# Designing a minibinder against an ABM domain-containing protein

The target is an ABM domain-containing protein from Glomerellales.

Target sequence: MGTDQIDLVAIITPKKGQTERFLSLFAACAAHAEKSEPGTLRYRIHRGKRDETSGAEELVVCETYENAAALQTHLAGAHVKAMVGEIEAGTLTENVKVIHVTPGAGYERARF

Starting binder sequence: SAFRRRRRANMTIREQFIDVAIRIIVDELAKNGISSSEPRETLTELIKSAAEEMGLTEIIDPSEYIDDIIEELAESQ

The predicted pose of the binder on its target:
Amino acid sequence: MGTDQIDLVAIITPKKGQTERFLSLFAACAAHAEKSEPGTLRYRIHRGKRDETSGAEELVVCETYENAAALQTHLAGAHVKAMVGEIEAGTLTENVKVIHVTPGAGYERARF
Amino acid sequence: SAFRRRRRANMTIREQFIDVAIRIIVDELAKNGISSSEPRETLTELIKSAAEEMGLTEIIDPSEYIDDIIEELAESQ
Repeated sequence: MGTDQIDLVAIITPKKGQTERFLSLFAACAAHAEKSEPGTLRYRIHRGKRDETSGAEELVVCETYENAAALQTHLAGAHVKAMVGEIEAGTLTENVKVIHVTPGAGYERARF
Repeated sequence: SAFRRRRRANMTIREQFIDVAIRIIVDELAKNGISSSEPRETLTELIKSAAEEMGLTEIIDPSEYIDDIIEELAESQ
């Protein structure tokens, strides 16, 4: 039963012209997770600023799962499988790096 | 081949999630005080049990990664 939260950061380099498609596929995953995956506690994507010289763009995904079973449930979802399928086909992204992270230092202020 | 399971320069996203699952299993075994020097048959059963109990078996077939997990556990110790 793994009781520890799982935190992931993904660094996505979309193929030229594919940023909006990636965001659209991600949004479908996020909508499903928000409605139907209570164990997916955080699922957000951030756009890095486009480099004006190279045109390169990075996307940063922050994901938090209640436990390992919640991660498996998320990855088994149809929308996630569709997005992963396009990533594996090589048409959507130049690179994807998934980093399993744990706390290093710093703080987060509570919001009420 | 003599290559360890590798770090290819361009691991697929699926391979990367398998590595996440391996780390989760290793961390659970270490948390429970399991030594990599336990008999291989014992480690095999503990690895399979951990993956099943944590709900990871659709991400990783633990029977295909026993040696990788044992090696990673040893490196953490």

All structures and binding changes here are computed predictions, not measurements.

## Q16F and I59W

Binder Q16, in helix 2, hydrogen-bonds to the target's strand backbone at V96 and V98, while binder I59, in a loop, rests against target L71, Q72 and L75. Do Q16F and I59W increase predicted binding, decrease it or leave it unchanged?

They decrease it sharply, and the model cannot place this candidate reliably. Phenylalanine lacks glutamine's hydrogen-bonding amide, and tryptophan may crowd the target helix, so either could be responsible. The starting design remains the running best.

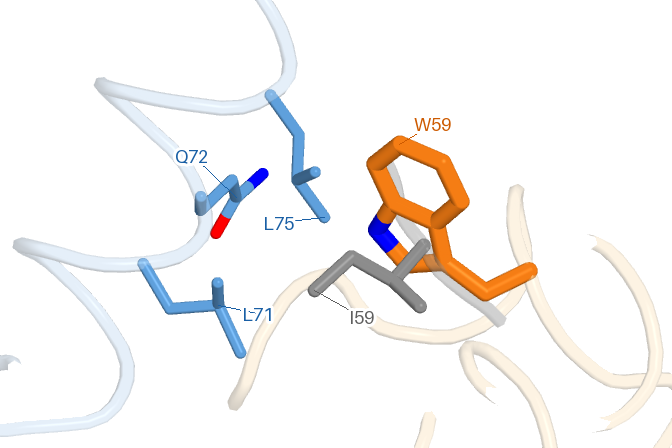
I59W is shown beside target L71, Q72 and L75, with the old side chain gray, the new one orange and target residues blue. These views use one predicted model apiece and draw its polar contacts as dashes; the text goes by what most predictions agree on, which may be fewer bonds.

## R23S

Binder R23, in helix 2, lies against target H100. Does R23S hurt predicted binding?

No, it helps, and this candidate becomes the running best. S23 keeps the contact and adds a hydrogen bond to H100, suggesting that a short hydroxyl suits this histidine better than a long, charged side chain. Binder Q16 also gains contact with target K97, and binder M54 with target A68.

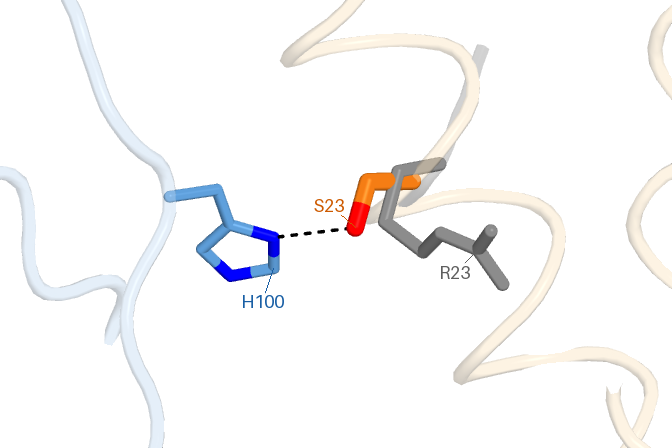
R23S is shown with target H100.

## Q16E, L56P and I59T

Binder Q16 bonds to the target strand, while loop residues L56 and I59 meet target A68 and the L71, Q72 and L75 patch, respectively. What do Q16E, L56P and I59T mean for predicted target engagement?

It is probably much weaker, so none is kept. The binder shifts: E16 retains only the bond to target V98, P56 loses A68, and T59 leaves L71, though it hydrogen-bonds to Q72. Binder M54 loses its backbone bond to target A69. Glutamate cannot donate hydrogen bonds as glutamine does, and proline may distort the loop, but their effects cannot be separated.

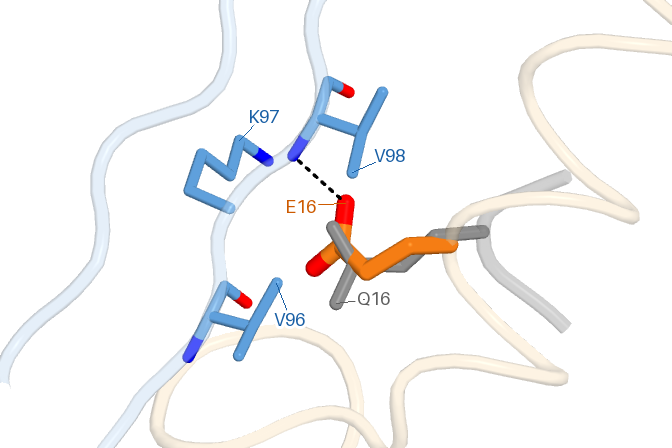
Q16E is shown with target V96, K97 and V98.

## V20I

Binder V20, in helix 2, nestles against target L8 and H100. If we introduce V20I, should we expect the binder to improve?

No, expect a decline, and valine stays. I20 keeps both neighbors and also reaches target V98, so extra contact need not mean a better fit. The space probably suits valine more closely than anything larger.

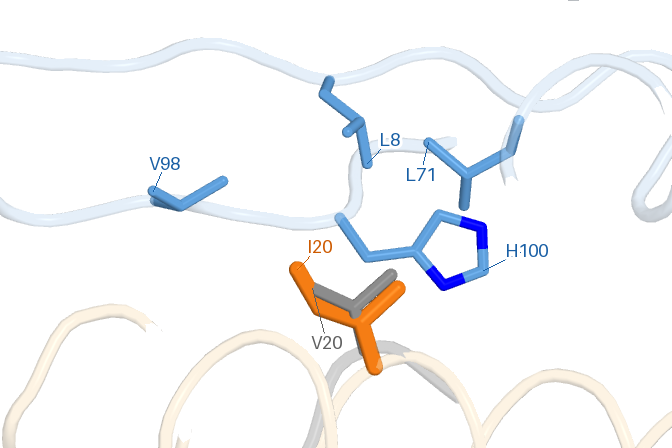
V20I is shown among target L8, L71, V98 and H100.

## M54A

Binder M54, in helix 3, touches target G2 and A68 and makes a backbone-to-backbone hydrogen bond with A69. Where does the M54A candidate land relative to the running best?

It is predicted to be on par and is not adopted. A54 gives up the G2 and A68 contacts but keeps the bond, which needs no particular side chain. Binder I24 now reaches target A68 and binder E28 reaches target T3, perhaps compensating.

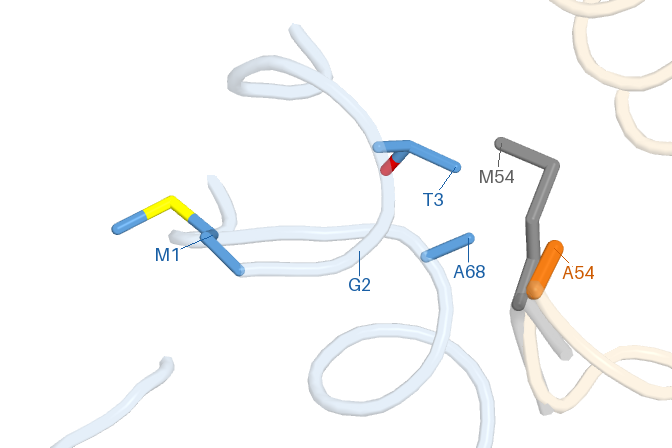
M54A is shown with target M1, G2, T3 and A68.

## Q16K, D27T and E53M

Binder Q16 bonds to target V96 and V98. Binder D27, in helix 2, only grazes target H100 and T102, and E53, in helix 3, brushes target M1. Do Q16K, D27T and E53M raise, lower or preserve predicted binding?

They lower it and are dropped. K16 bonds to V96 but not V98, T27 remains peripheral, and M53 has no lasting contact. Binder V20 loses target H100, and binder E28 sits near the like-charged target D4. Lysine cannot accept a hydrogen bond, which may matter, although the substitution is not tested alone.

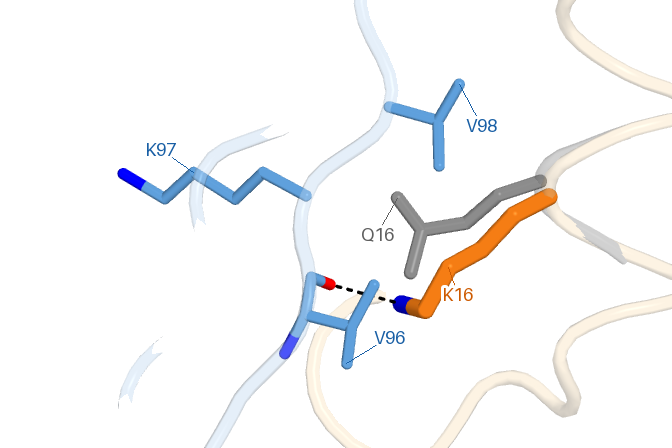
Q16K is shown with target V96, K97 and V98.

## F17I

Binder F17, in helix 2, sits against the hydrophobic target residues L75 and V98. Does F17I hurt predicted binding?

No, it is essentially unchanged, and the running best stands. I17 keeps L75 and loses V98, while binder R14 gains contact with target E88. An aromatic ring appears unnecessary when a smaller hydrophobic side chain can still reach L75.

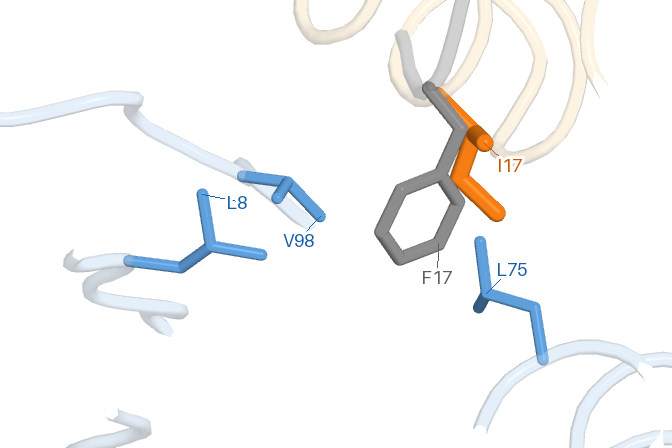
F17I is shown with target L8, L75 and V98.

## M11L and S49K

Neither binder M11, in a loop, nor S49, in helix 3, touches the target consistently. How should M11L and S49K affect predicted engagement?

It is probably much weaker, so both are discarded. The new residues also stay clear of the target, although binder M54 loses target G2 and A68. The contacts do not explain so large a drop; an effect on the binder's own fold is possible.

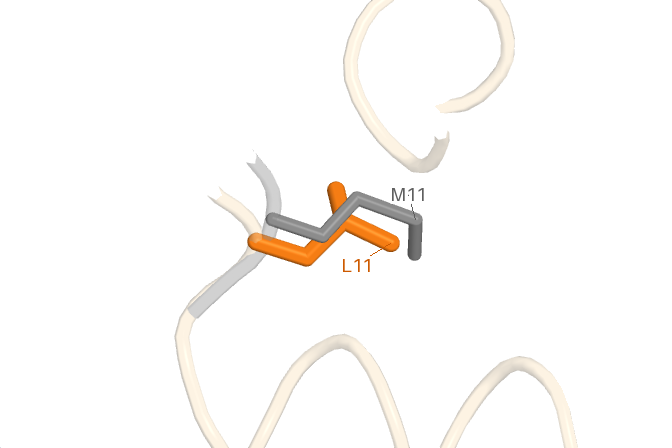
M11L is shown, with no target residue close enough to draw.

## D27P and E58V

Binder D27 skims target H100 and T102, while loop residue E58 touches target Q72 and hydrogen-bonds to it through its own backbone. Should we expect improvement from D27P and E58V?

No, expect a decline, so neither is kept. V58 still touches Q72 but loses the bond, and P27 makes no regular contact. Binder M54 trades target G2 and A68 for T3. Proline may disrupt helix 2, and branched valine may alter the loop's backbone.

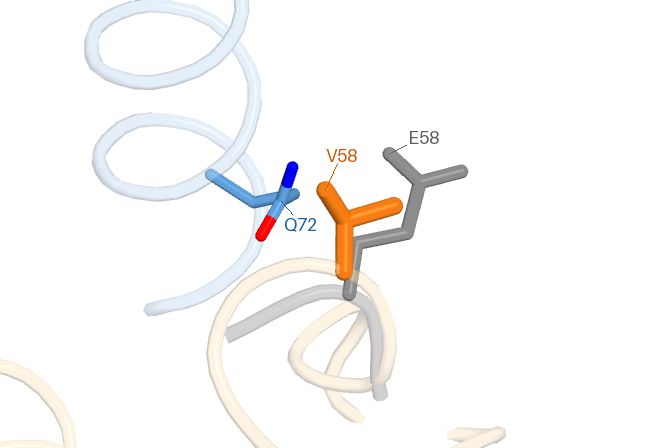
E58V is shown with target Q72.

## Q16F and L56R

Binder Q16 bonds to the target strand and touches K97, while binder L56 leans on target A68. Where does a candidate with Q16F and L56R land relative to the running best?

It is predicted to fall far below, with no dependable binding arrangement, and is set aside. Both candidates containing Q16F behave this way, pointing toward the lost amide. However, placing charged arginine against a small nonpolar residue could also contribute.

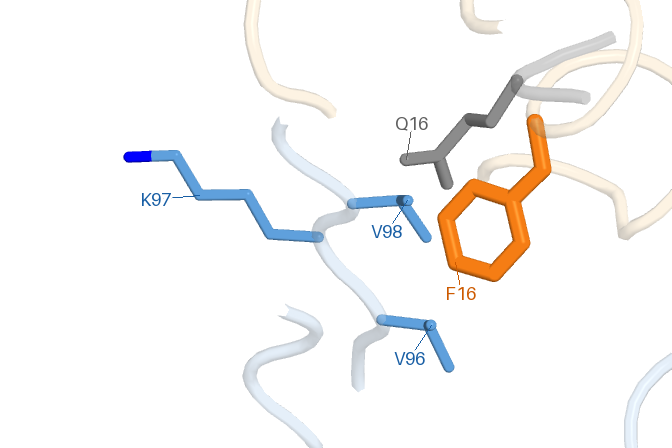
Q16F is shown with target V96, K97 and V98.

## I13V, E28I and L56F

Binder I13, in helix 2, contacts target V84, I87, E88 and V96. Further along, E28 only brushes target G2, and the loop's L56 meets target A68. Do I13V, E28I and L56F increase, decrease or maintain predicted binding?

They decrease it greatly and are not retained. V13 keeps its neighbors and adds a backbone hydrogen bond to E88, I28 has no persistent contact, and F56 still meets A68. However, binder I59 loses target L71 and Q72. The bulkier F56 may displace the loop, though the cause is not isolated.

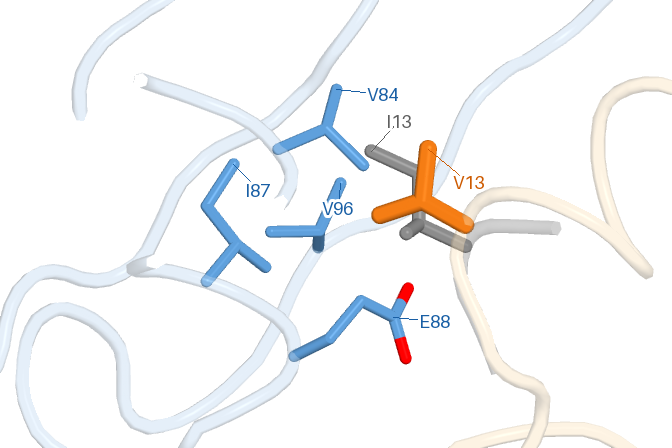
I13V is shown with target V84, I87, E88 and V96.

## A51V, I59V and E64K

Binder I59 rests against target L71, Q72 and L75, whereas A51 in helix 3 and E64 in helix 4 make no consistent target contact. Do A51V, I59V and E64K hurt predicted binding?

No, they help, and all three enter the new running best. V59 keeps Q72 and L75 but releases L71, while V51 and K64 remain off the interface. Binder R14 gains contact with target V84 and E88, and binder M54 loses target G2. The binder may settle more comfortably, but no single substitution can take the credit.

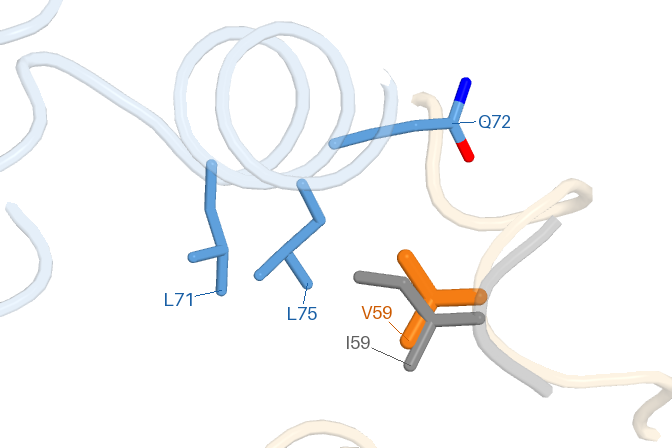
I59V is shown with target L71, Q72 and L75.

## A9D

Binder A9 lies in a loop without lasting target contact. What is the predicted consequence of A9D for engagement?

There is probably no change, and alanine stays. D9 finds no stable partner either, so its negative charge likely faces solvent.

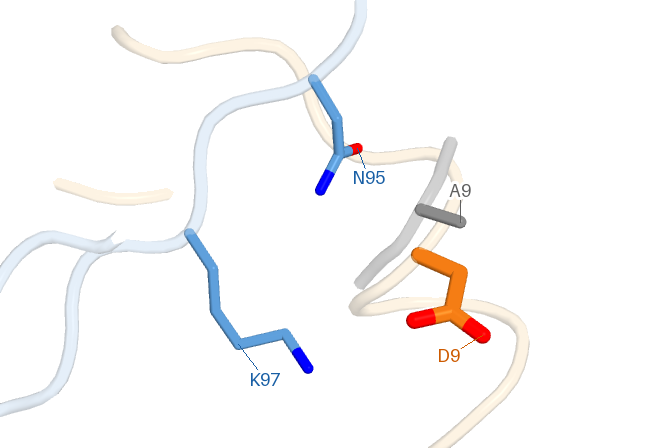
A9D is shown with target N95 and K97.

## F17I and M54A

In the running best, binder F17 touches target L75 and V98, and binder M54 touches target T3 and A68 while bonding to the A69 backbone. Should we expect F17I and M54A together to improve the binder?

Yes, improvement is expected, and this candidate becomes the running best. I17 keeps L75 and A54 keeps the backbone bond. Binder E28 gains target T3, while binder R14 loses target V84. Each substitution was neutral alone in an earlier design, so the gain may depend on pairing them or on the intervening substitutions. Less bulk may let the surfaces fit more easily.

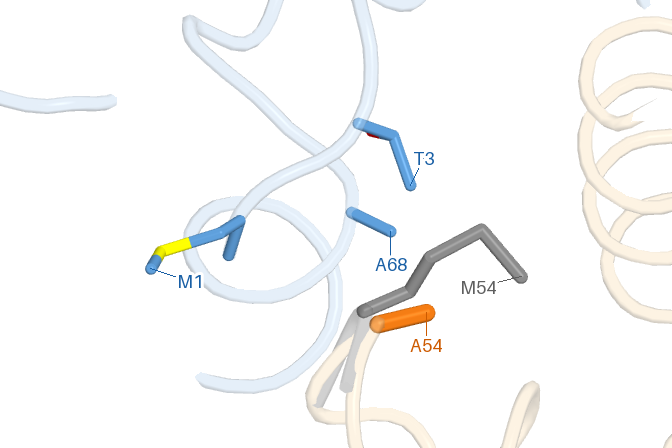
M54A is shown with target M1, T3 and A68.

## R14H, I24N and E53V

In helix 2, binder R14 forms a salt bridge with target E88, and binder I24 touches target I6. Binder E53 just grazes target M1. Where does a candidate with R14H, I24N and E53V land relative to the running best?

It is predicted to land far below, without a trustworthy placement, and none is kept. Histidine is shorter than arginine and mostly uncharged, while asparagine puts a polar group beside hydrophobic I6. Either could plausibly undermine the interface.

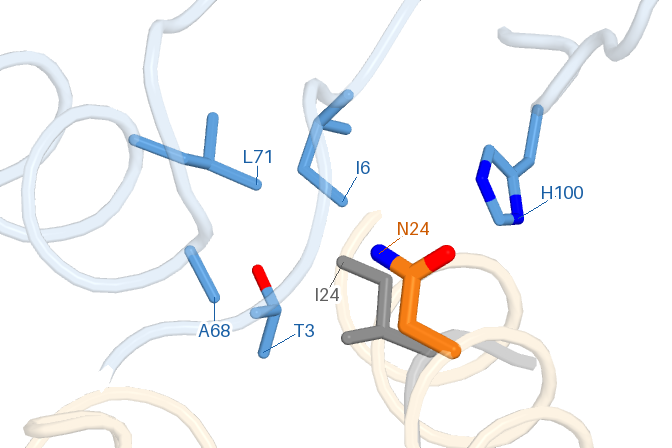
I24N, laid onto the earlier design's pose, is shown with target T3, I6, A68, L71 and H100.

## V20Y

Binder V20 still sits against target L8 and H100. Does V20Y increase predicted binding, decrease it or leave it unchanged?

It decreases it sharply, leaving no credible modelled complex, so valine stays. Together with the milder decline for isoleucine, this suggests a tight space where more bulk costs more.

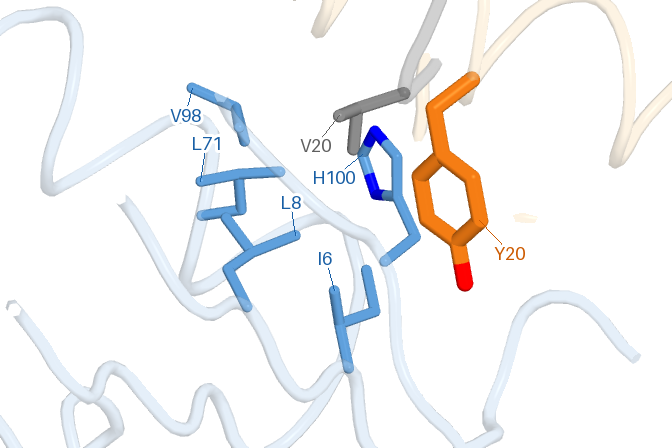
V20Y is shown among target I6, L8, L71, V98 and H100.

## What this target wants from a binder

The best design carries F17I, R23S, A51V, M54A, I59V and E64K. It is predicted to bind far better than the start, with a confidently modelled interface.

Final binder sequence: SAFRRRRRANMTIREQIIDVAISIIVDELAKNGISSSEPRETLTELIKSAVEEAGLTEVIDPSKYIDDIIEELAESQ

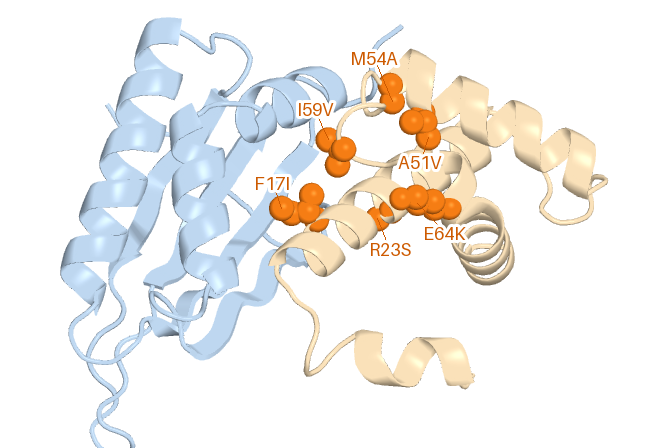
The final complex shows the target in pale blue and the binder in pale orange, with side chains that differ from the start as orange spheres.

Along binder helix 2, the predictions favor compact hydrophobic side chains: I13 against target V84 and I87, I17 against L75, V20 against L8 and H100, and I24 against I6. They also favor a short hydroxyl at binder position 23 for target H100, and an amide at 16 for the V96 and V98 backbone, although Q16 is only ever replaced alongside other residues. Positively charged binder R14 and K31 pair with target E88 and D4.

The binder's 54–59 stretch relies heavily on its backbone, with A54 bonding to target A69, and G55, T57 and E58 to target Q72. The predictions favor modest nonpolar side chains here: alanine at 54, leucine at 56 against target A68, and valine at 59 against target Q72 and L75.

The clearest thing to avoid is extra bulk at binder position 20. Combined substitutions also suggest caution about replacing Q16 or L56, introducing proline, or losing the R14 charge and I24 hydrophobic contact. Even substitutions away from the interface can weaken predicted binding.